The target is a DUF2846 domain-containing protein from Aquabacterium sp.

Target sequence: MRRLASRTDSGRIVVVRGQWGDLRGVAEPLLGGEPLQQMIPYSAFAVDVPAGRHQLSTGTDSTAATVDVAAGSVVAVELRRRLDTRDAYDVVPLGRQEAQTLMQGIRVLGLFDRTAPAAGGPRL

Starting nanobody, numbered sequentially along the chain: QVQLQESGGGLVQAGGSLRLSCAASGSGFSIIFMGWYRQAPGKEREQVAGILSSGNTNYADSVKGRFTISRDNDTVYLQMNSLKPEDTAVYYCAAAFVSRYNPYRFKAYWGQGTQVTVSS

Predicted structure:
Amino acid sequence: MRRLASRTDSGRIVVVRGQWGDLRGVAEPLLGGEPLQQMIPYSAFAVDVPAGRHQLSTGTDSTAATVDVAAGSVVAVELRRRLDTRDAYDVVPLGRQEAQTLMQGIRVLGLFDRTAPAAGGPRL
Amino acid sequence: QVQLQESGGGLVQAGGSLRLSCAASGSGFSIIFMGWYRQAPGKEREQVAGILSSGNTNYADSVKGRFTISRDNDTVYLQMNSLKPEDTAVYYCAAAFVSRYNPYRFKAYWGQGTQVTVSS
Repeated sequence: MRRLASRTDSGRIVVVRGQWGDLRGVAEPLLGGEPLQQMIPYSAFAVDVPAGRHQLSTGTDSTAATVDVAAGSVVAVELRRRLDTRDAYDVVPLGRQEAQTLMQGIRVLGLFDRTAPAAGGPRL
Repeated sequence: QVQLQESGGGLVQAGGSLRLSCAASGSGFSIIFMGWYRQAPGKEREQVAGILSSGNTNYADSVKGRFTISRDNDTVYLQMNSLKPEDTAVYYCAAAFVSRYNPYRFKAYWGQGTQVTVSS
């Protein structure tokens, strides 16, 4: 339900899973603890969020990242598989060019909208 | 069910060439990735080359400039030139599929492997 409204109070996070050689199963990023979109290898999605700080993590909670999203901006992050003793994913910032290059040739799962006020009241 | 059929391995002298192929068959799925991995005795399996459905490719540093991955429909090829004894390994075809109806139904399949032996 997108209108020709200004995006002066929102931005976009692009989440990418494109690490070569990663054929593991599904990974699920969380935005502020809420599930976003399950991701197969070699896939991406975008989510519109209110401008401001957002916490992104995977289900492992070993590395949450703060993503600062300015109004009208696009910020990209990668879910990068850890190669150490745990089978978990880190949230790693991507540059704009890196993200555009990586997005070529992978499956885009969709564009999602988390700009609406949260249910549960008028605060925040 | 998906099956992967590998061919093209064998014994070759250092400096020689081999061409591996791997045909994928199955229905109800879309191929998102095909690639080649290898495992030498006592070593971990490593990715050699991969190709996405877009045509984008990636190579291990140790094979760049010598190996070329390509795809023709559901068959992937690995052209291996300037072979070295260090390339001796079992080579595995791998393919990743997603259901056309459920994008979370991901499966990766592996071939049985084909031996490549490079003598000095």

All structures and changes in binding described here were predicted by computation, and none was checked by experiment.

## Round 1: Gly50→Lys

With Gly50→Lys in CDR2, the binder was predicted to bind about as before. The glycine had only grazed target Trp20. With lysine there, the nanobody took up a different pose, in which the long side chain merely brushed target Thr101. The starting design remained the parent sequence.

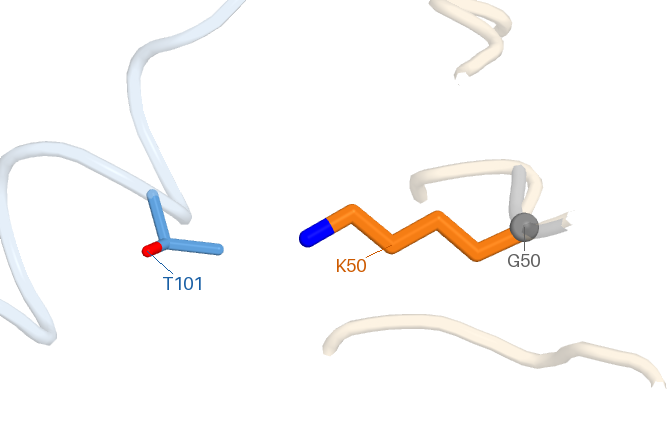
Gly50→Lys near target Thr101, with the old binder laid onto the new pose, the old side chain gray, the new one orange and the target blue. Dashes in these pictures mark polar contacts in a single prediction; the discussion ignores those that don't recur across predictions.

## Round 2: Phe33→Arg

Once Phe33→Arg was made in CDR1, the modelled grip was far looser than that of the parent sequence. The phenyl ring had rested against target Trp20, Leu23 and Tyr42, whereas the arginine variant could not be placed reliably. A flexible, charged side chain probably suited this hydrophobic patch poorly, and the mutation was dropped.

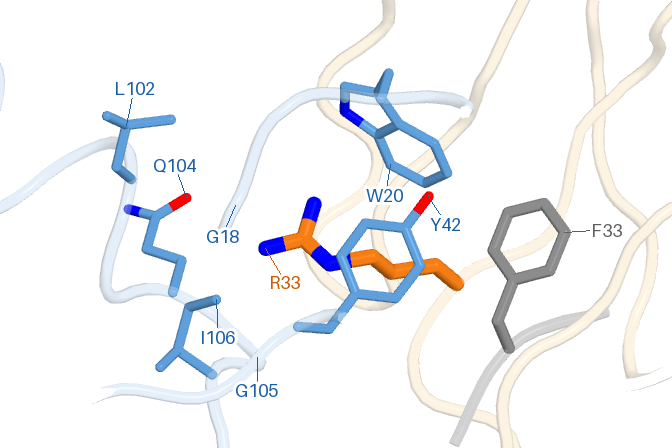
Phe33→Arg, with target residues including Trp20, Tyr42 and Gly105.

## Round 3: Ser54→Thr

Taken on its own, Ser54→Thr in CDR2 appeared neutral for predicted binding. Both small hydroxyl side chains lay against target Gly105, and the extra methyl group found no new partner. Serine stayed.

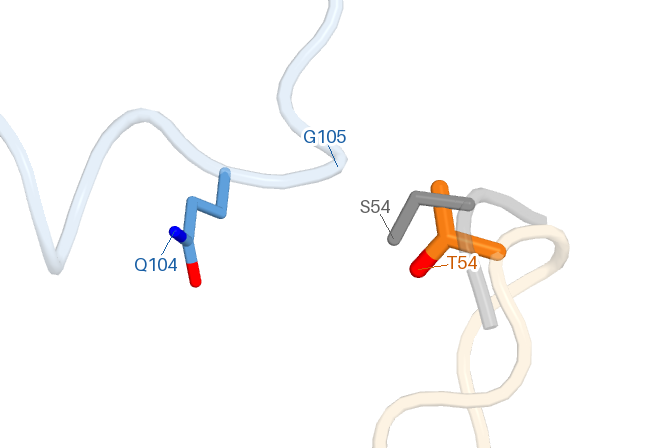
Ser54→Thr beside target Gln104 and Gly105.

## Round 4: Thr57→Val and Pro103→Tyr

Carrying Thr57→Val and Pro103→Tyr, the binder was expected to bind much as before. In CDR2, valine skimmed target Trp20 just as threonine had. In CDR3, proline had lightly touched target Ile40, while tyrosine packed against target Arg107. That added contact brought the pair no clear benefit, and neither mutation was kept.

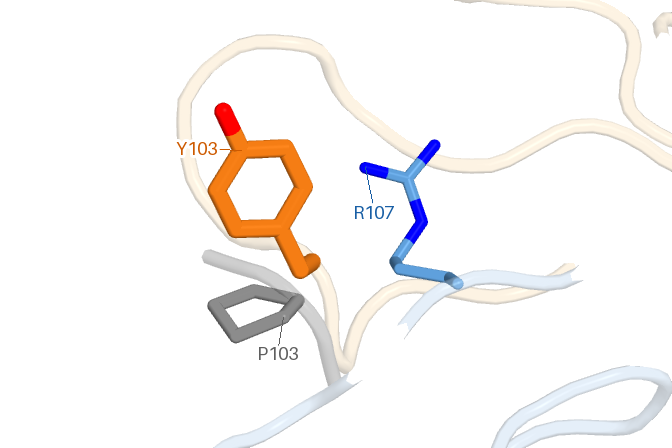
Pro103→Tyr beside target Arg107.

## Round 5: Phe33→Tyr and Phe106→Met

Once Phe33→Tyr and Phe106→Met were made, the binder was predicted to grip more tightly. Tyr33 preserved the ring's contacts with target Trp20, Leu23 and Tyr42 while adding a hydroxyl. In CDR3, Met106 held on to target Ile40 and Pro41 but gave up Leu23. Binder Asn56 also gained packing against target Gln104. The gain could not be assigned to either mutation alone, and both entered the parent sequence.

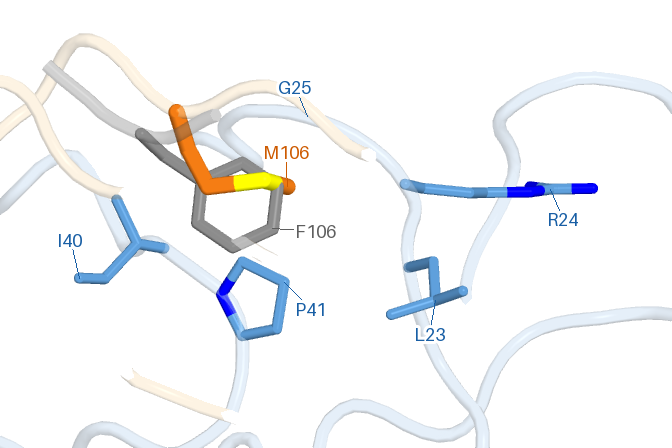
Phe106→Met, with target residues including Leu23, Ile40 and Pro41.

## Round 6: Gly50→Arg and Thr57→Gln

Taken together, Gly50→Arg and Thr57→Gln appeared to disfavor binding in the model. Both original residues had grazed target Trp20. Now the pose shifted, with Arg50 against target Tyr42 and Gln57 lacking a steady partner.

Binder Tyr33 traded target Trp20 and Leu23 for Pro41, and binder Tyr37 lost its hydrogen bond to the target Gly21 backbone. New contacts, from binder Gln47 to target Tyr42 and from binder Tyr104 to target Phe45, apparently did not compensate. The pair was discarded.

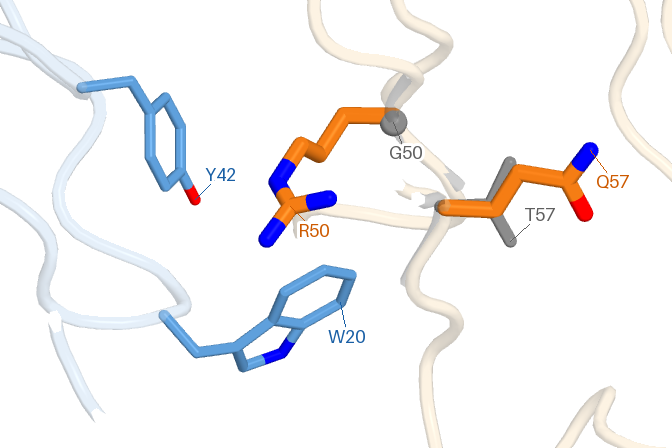
Gly50→Arg and Thr57→Gln with target Trp20 and Tyr42, the old binder laid onto the new pose.

## Round 7: Leu52→Phe and Tyr104→Asn

With Leu52→Phe and Tyr104→Asn, the binder was computed to bind far more loosely. In CDR2, Phe52 kept leucine's contacts with target Trp20 and Tyr42 but lost Gly105. In CDR3, Tyr104 had hydrogen-bonded to target Gln37 and packed against Gln37 and Gln38, whereas the shorter asparagine only brushed target Ile40 and Leu109.

Although binder Tyr33 gained contacts with target Gly21, binder Gln47 and Asn56 lost hydrogen bonds to the target backbone, and binder Ser54 left target Gly105. Either mutation could have caused this wider disturbance, and neither was retained.

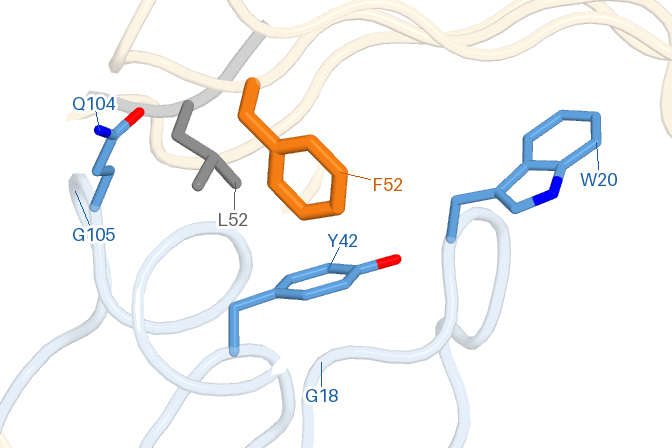
Leu52→Phe, with target residues including Trp20, Tyr42 and Gly105.

## Round 8: Ser53→Asp and Met106→Gly

Once Ser53→Asp and Met106→Gly were made, the predicted grip tightened. Ser53 in CDR2 had lacked a steady partner, but aspartate formed a salt bridge with target Arg107. Gly106 surrendered methionine's packing against target Ile40 and Pro41, leaving a glancing touch on Ile40.

Elsewhere, binder Val98 settled against target Leu109, binder Asn56 lost its packing on target Gln104, and binder Arg45 approached the like-charged target Arg24. The salt bridge may have outweighed these costs, or glycine may have let CDR3 sit more comfortably. Both mutations joined the parent sequence.

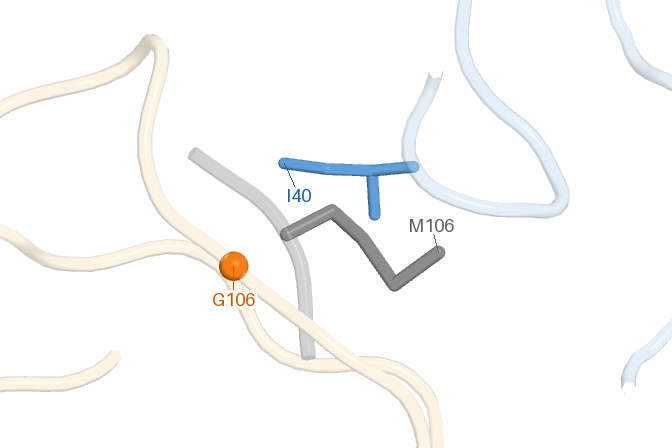
Met106→Gly near target Ile40, with the old binder laid onto the new pose.

## Round 9: Asn58→Gly

On its own, Asn58→Gly in CDR2 appeared to weaken predicted binding. Asparagine had packed against target Trp20, which glycine scarcely reached. Removing the side chain probably left part of the broad indole ring uncovered, so Asn58 stayed.

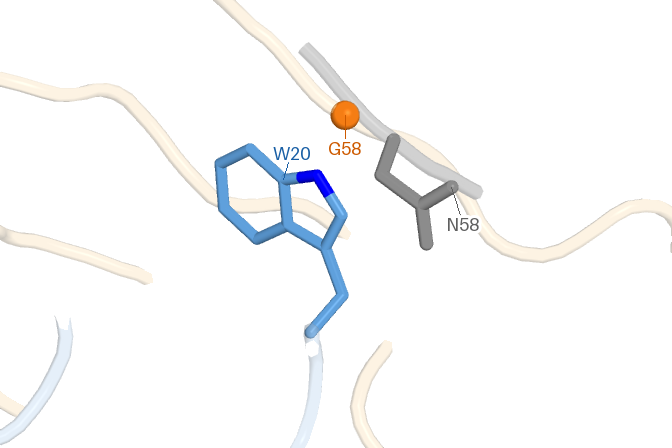
Asn58→Gly beside target Trp20.

## Round 10: Asp53→Leu and Ala94→Asn

With Asp53→Leu and Ala94→Asn, the binder was predicted to bind much more loosely. Uncharged leucine could not keep the salt bridge and hardly met target Arg107. At the base of CDR3, Asn94 pressed a polar amide against target Leu23, which alanine had only grazed. Binder Ser54 also lost target Gly105, while binder Tyr104 gained target Leu109. Both the missing charge pair and the polar mismatch were plausible costs, and the parent sequence stood.

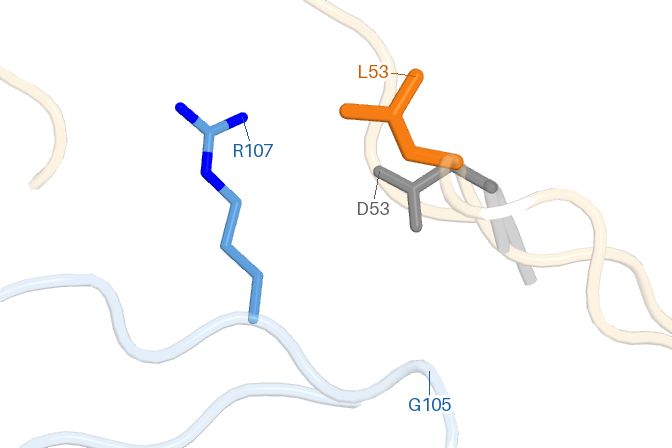
Asp53→Leu with target Gly105 and Arg107.

## Round 11: Leu52→Val and Ser54→Gln

Once Leu52→Val and Ser54→Gln were made, the computed grip loosened. Val52 still met target Trp20, Tyr42 and Gly105, and Gln54 lay against target Gly105 as serine had. Binder Asn56 even regained its packing on target Gln104. The contacts did not explain the decline, and the pair was set aside.

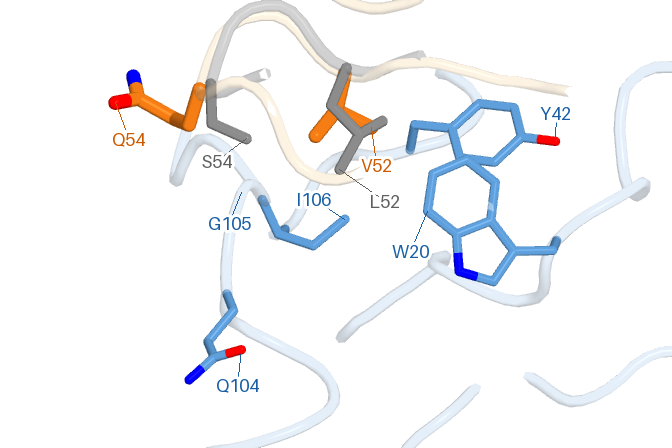
Leu52→Val and Ser54→Gln, with target residues including Trp20, Tyr42 and Gly105.

## Round 12: Ile32→Val

Taken alone, Ile32→Val in CDR1 appeared to disfavor binding in the model. Isoleucine had packed against target Arg107. Valine, one carbon smaller, made only faint contact with target Ile40, Pro41, Tyr42 and Arg107. The lost packing probably mattered more than a new contact between binder Ala96 and target Pro41, and isoleucine was kept.

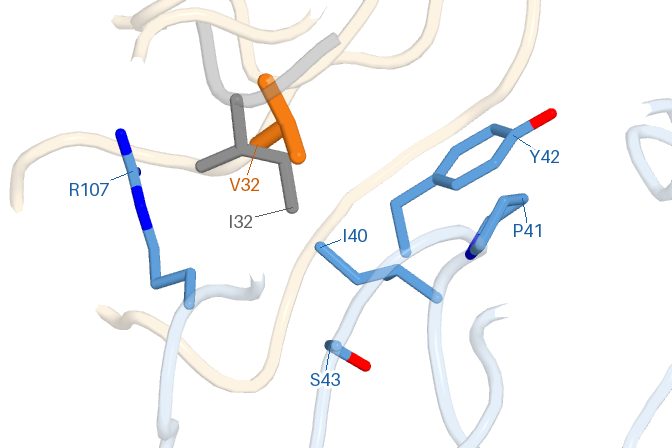
Ile32→Val, with target residues including Ile40, Tyr42 and Arg107.

## Round 13: Ile32→Gln and Arg105→Leu

Carrying Ile32→Gln and Arg105→Leu, the binder was expected to bind more loosely. Gln32 packed against target Arg107 as isoleucine had. In CDR3, Arg105 had just touched target Ile40, and leucine found no lasting contact. Position 32 may need isoleucine's shape and nonpolar character as well as its reach, though the lost charge at 105 could also have mattered. Neither mutation went forward.

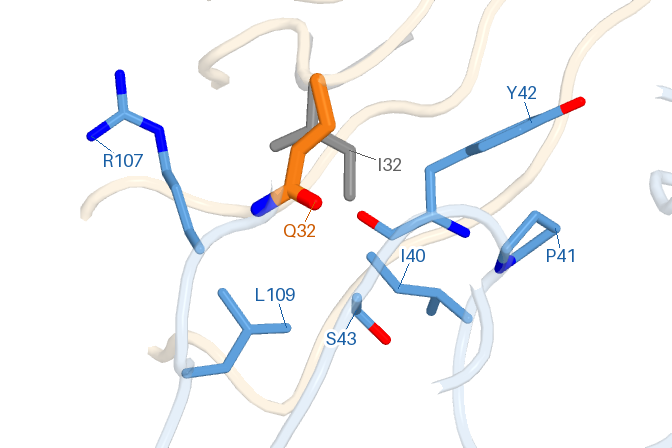
Ile32→Gln, with target residues including Tyr42, Arg107 and Leu109.

## Round 14: Ala96→Val

Once Ala96→Val was made in CDR3, the binder was predicted to grip more tightly than the parent sequence. Alanine had sat at the edge of contact with target Leu23, Pro41 and Tyr42, while valine packed against Pro41. Its two extra methyl groups probably filled a small hydrophobic gap. The mutation was carried forward.

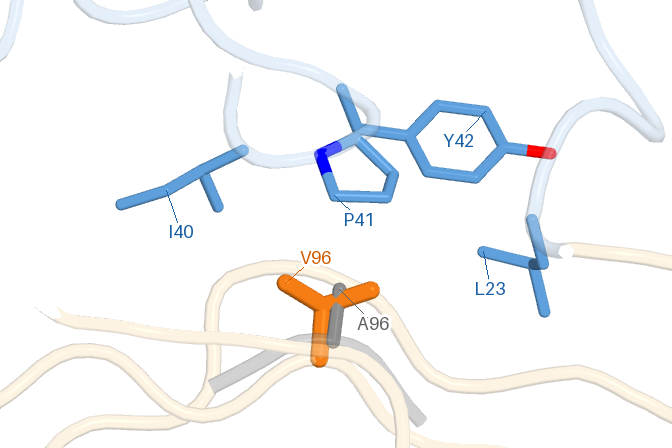
Ala96→Val among target Leu23, Ile40, Pro41 and Tyr42.

## Round 15: Ser30→Phe and Ala108→Val

Together, Ser30→Phe and Ala108→Val appeared neutral for computed binding. In CDR1, Phe30 reached target Arg107, where serine had had no regular partner. In CDR3, Val108 added target Pro41 to alanine's contact with target Leu23. Binder Ile32 gained packing on target Tyr42, but the backbone of binder Tyr104 lost its hydrogen bond to target Gln37. Gains and losses may have cancelled, and the parent sequence was unchanged.

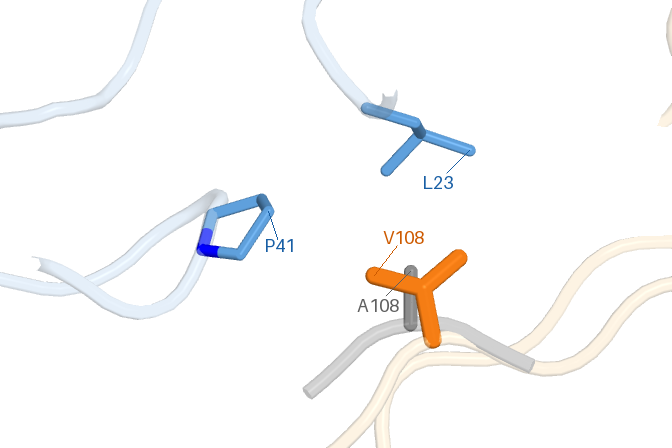
Ala108→Val with target Leu23 and Pro41.

## Round 16: Ile32→Gln and Pro103→Ala

With Ile32→Gln and Pro103→Ala, the binder was modelled as binding far more loosely. In this parent sequence, Ile32 lightly touched target Ile40 through Ser43 and Arg107, whereas glutamine hydrogen-bonded to the target Tyr42 backbone. Ala103 skimmed target Ile40 and Leu109, as proline had.

Binder Gln47 lost a hydrogen bond to target Tyr42, although binder Tyr37 gained one to target Gly21. Binder Tyr104 lost its backbone bond to target Gln37 and engaged target Leu109, from which binder Val98 withdrew. Removing proline may have loosened CDR3, but its effect was not isolated. Both mutations were dropped.

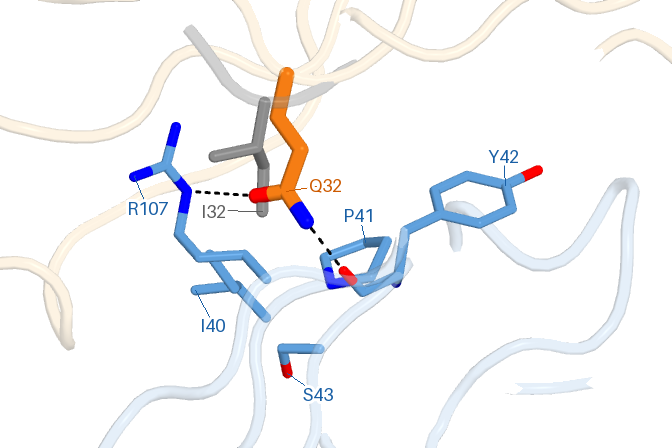
Ile32→Gln, with target residues including Tyr42, Ser43 and Arg107.

## Round 17: Ile32→Leu and Tyr33→Ile

Once Ile32→Leu and Tyr33→Ile were made, the expected grip was far looser. Ile32 had lain lightly along target Ile40 through Ser43 and Arg107, and Tyr33 had covered target Trp20, Leu23 and Tyr42. No trustworthy pose emerged for the variant, so losing the ring was only a likely cause. The parent sequence stood.

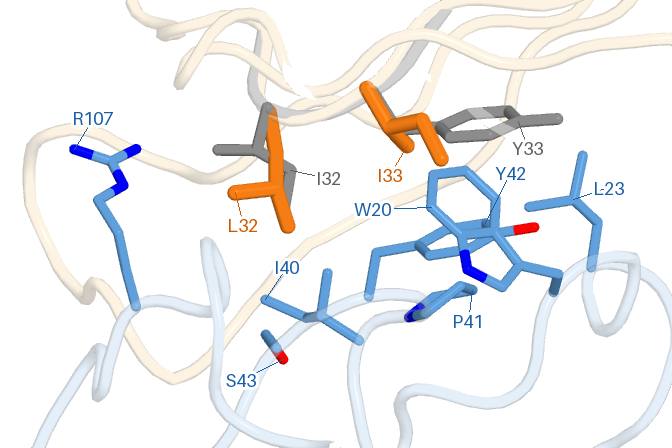
Tyr33→Ile and Ile32→Leu laid onto the earlier design's pose, with target residues including Trp20, Leu23, Tyr42 and Arg107.

## Round 18: Tyr33→Ile and Asn58→His

As a pair, Tyr33→Ile and Asn58→His appeared to disfavor predicted binding strongly. Ile33 kept target Trp20 and Tyr42 but lost Leu23, while His58 met target Trp20 as asparagine had. The contacts of binder Gln47, Val98 and Tyr104 changed as in round 16. Isoleucine probably could not span the patch as a ring did, though histidine may have contributed. Neither was kept.

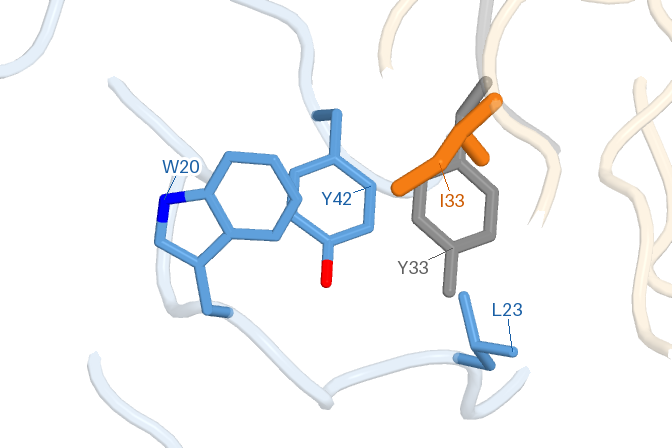
Tyr33→Ile with target Trp20, Leu23 and Tyr42.

## The final design and what the target wants

The best design carried Phe33→Tyr, Ser53→Asp, Ala96→Val and Phe106→Gly, the last by way of methionine. It was predicted to bind far better than the starting nanobody, with a confidently modelled interface.

Final sequence: QVQLQESGGGLVQAGGSLRLSCAASGSGFSIIYMGWYRQAPGKEREQVAGILDSGNTNYADSVKGRFTISRDNDTVYLQMNSLKPEDTAVYYCAAVFVSRYNPYRGKAYWGQGTQVTVSS

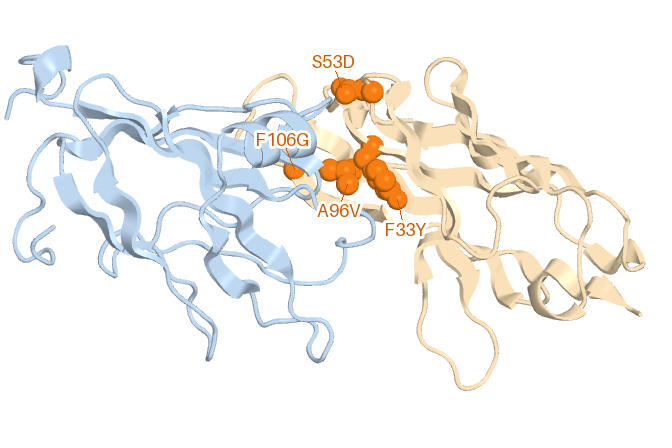
The whole final complex, with the target pale blue, the binder pale orange and side chains that differ from the start as orange spheres.

The predictions favored a binder that covers the target's hydrophobic patch of Trp20, Leu23, Pro41 and Tyr42. On the binder, that meant an aromatic ring at 33, leucine at 52, a side chain such as asparagine at 58 and valine at 96, with Ala108 and the framework residues Tyr37, Gln47 and Trp110 completing the cover. A large side chain at 106 was dispensable, at least alongside Asp53.

Around that patch, the favored design paired an acidic residue at 53 with target Arg107 and kept isoleucine at 32. Binder Gln47 and Asn56 hydrogen-bonded to the target backbone, binder Val98 lay against target Ile40 and Leu109, and binder Tyr104 reached from target Gln37 to Phe112.

The predictions argued against putting arginine at binder position 33 or trimming positions 32 and 58. Less directly, because those mutations came in pairs, they also disfavored isoleucine at 33 and replacing Leu52, Asp53 or Tyr104. Extra contacts did not reliably help, and the only gain traced to a single mutation came from a slightly larger nonpolar side chain beside target Pro41.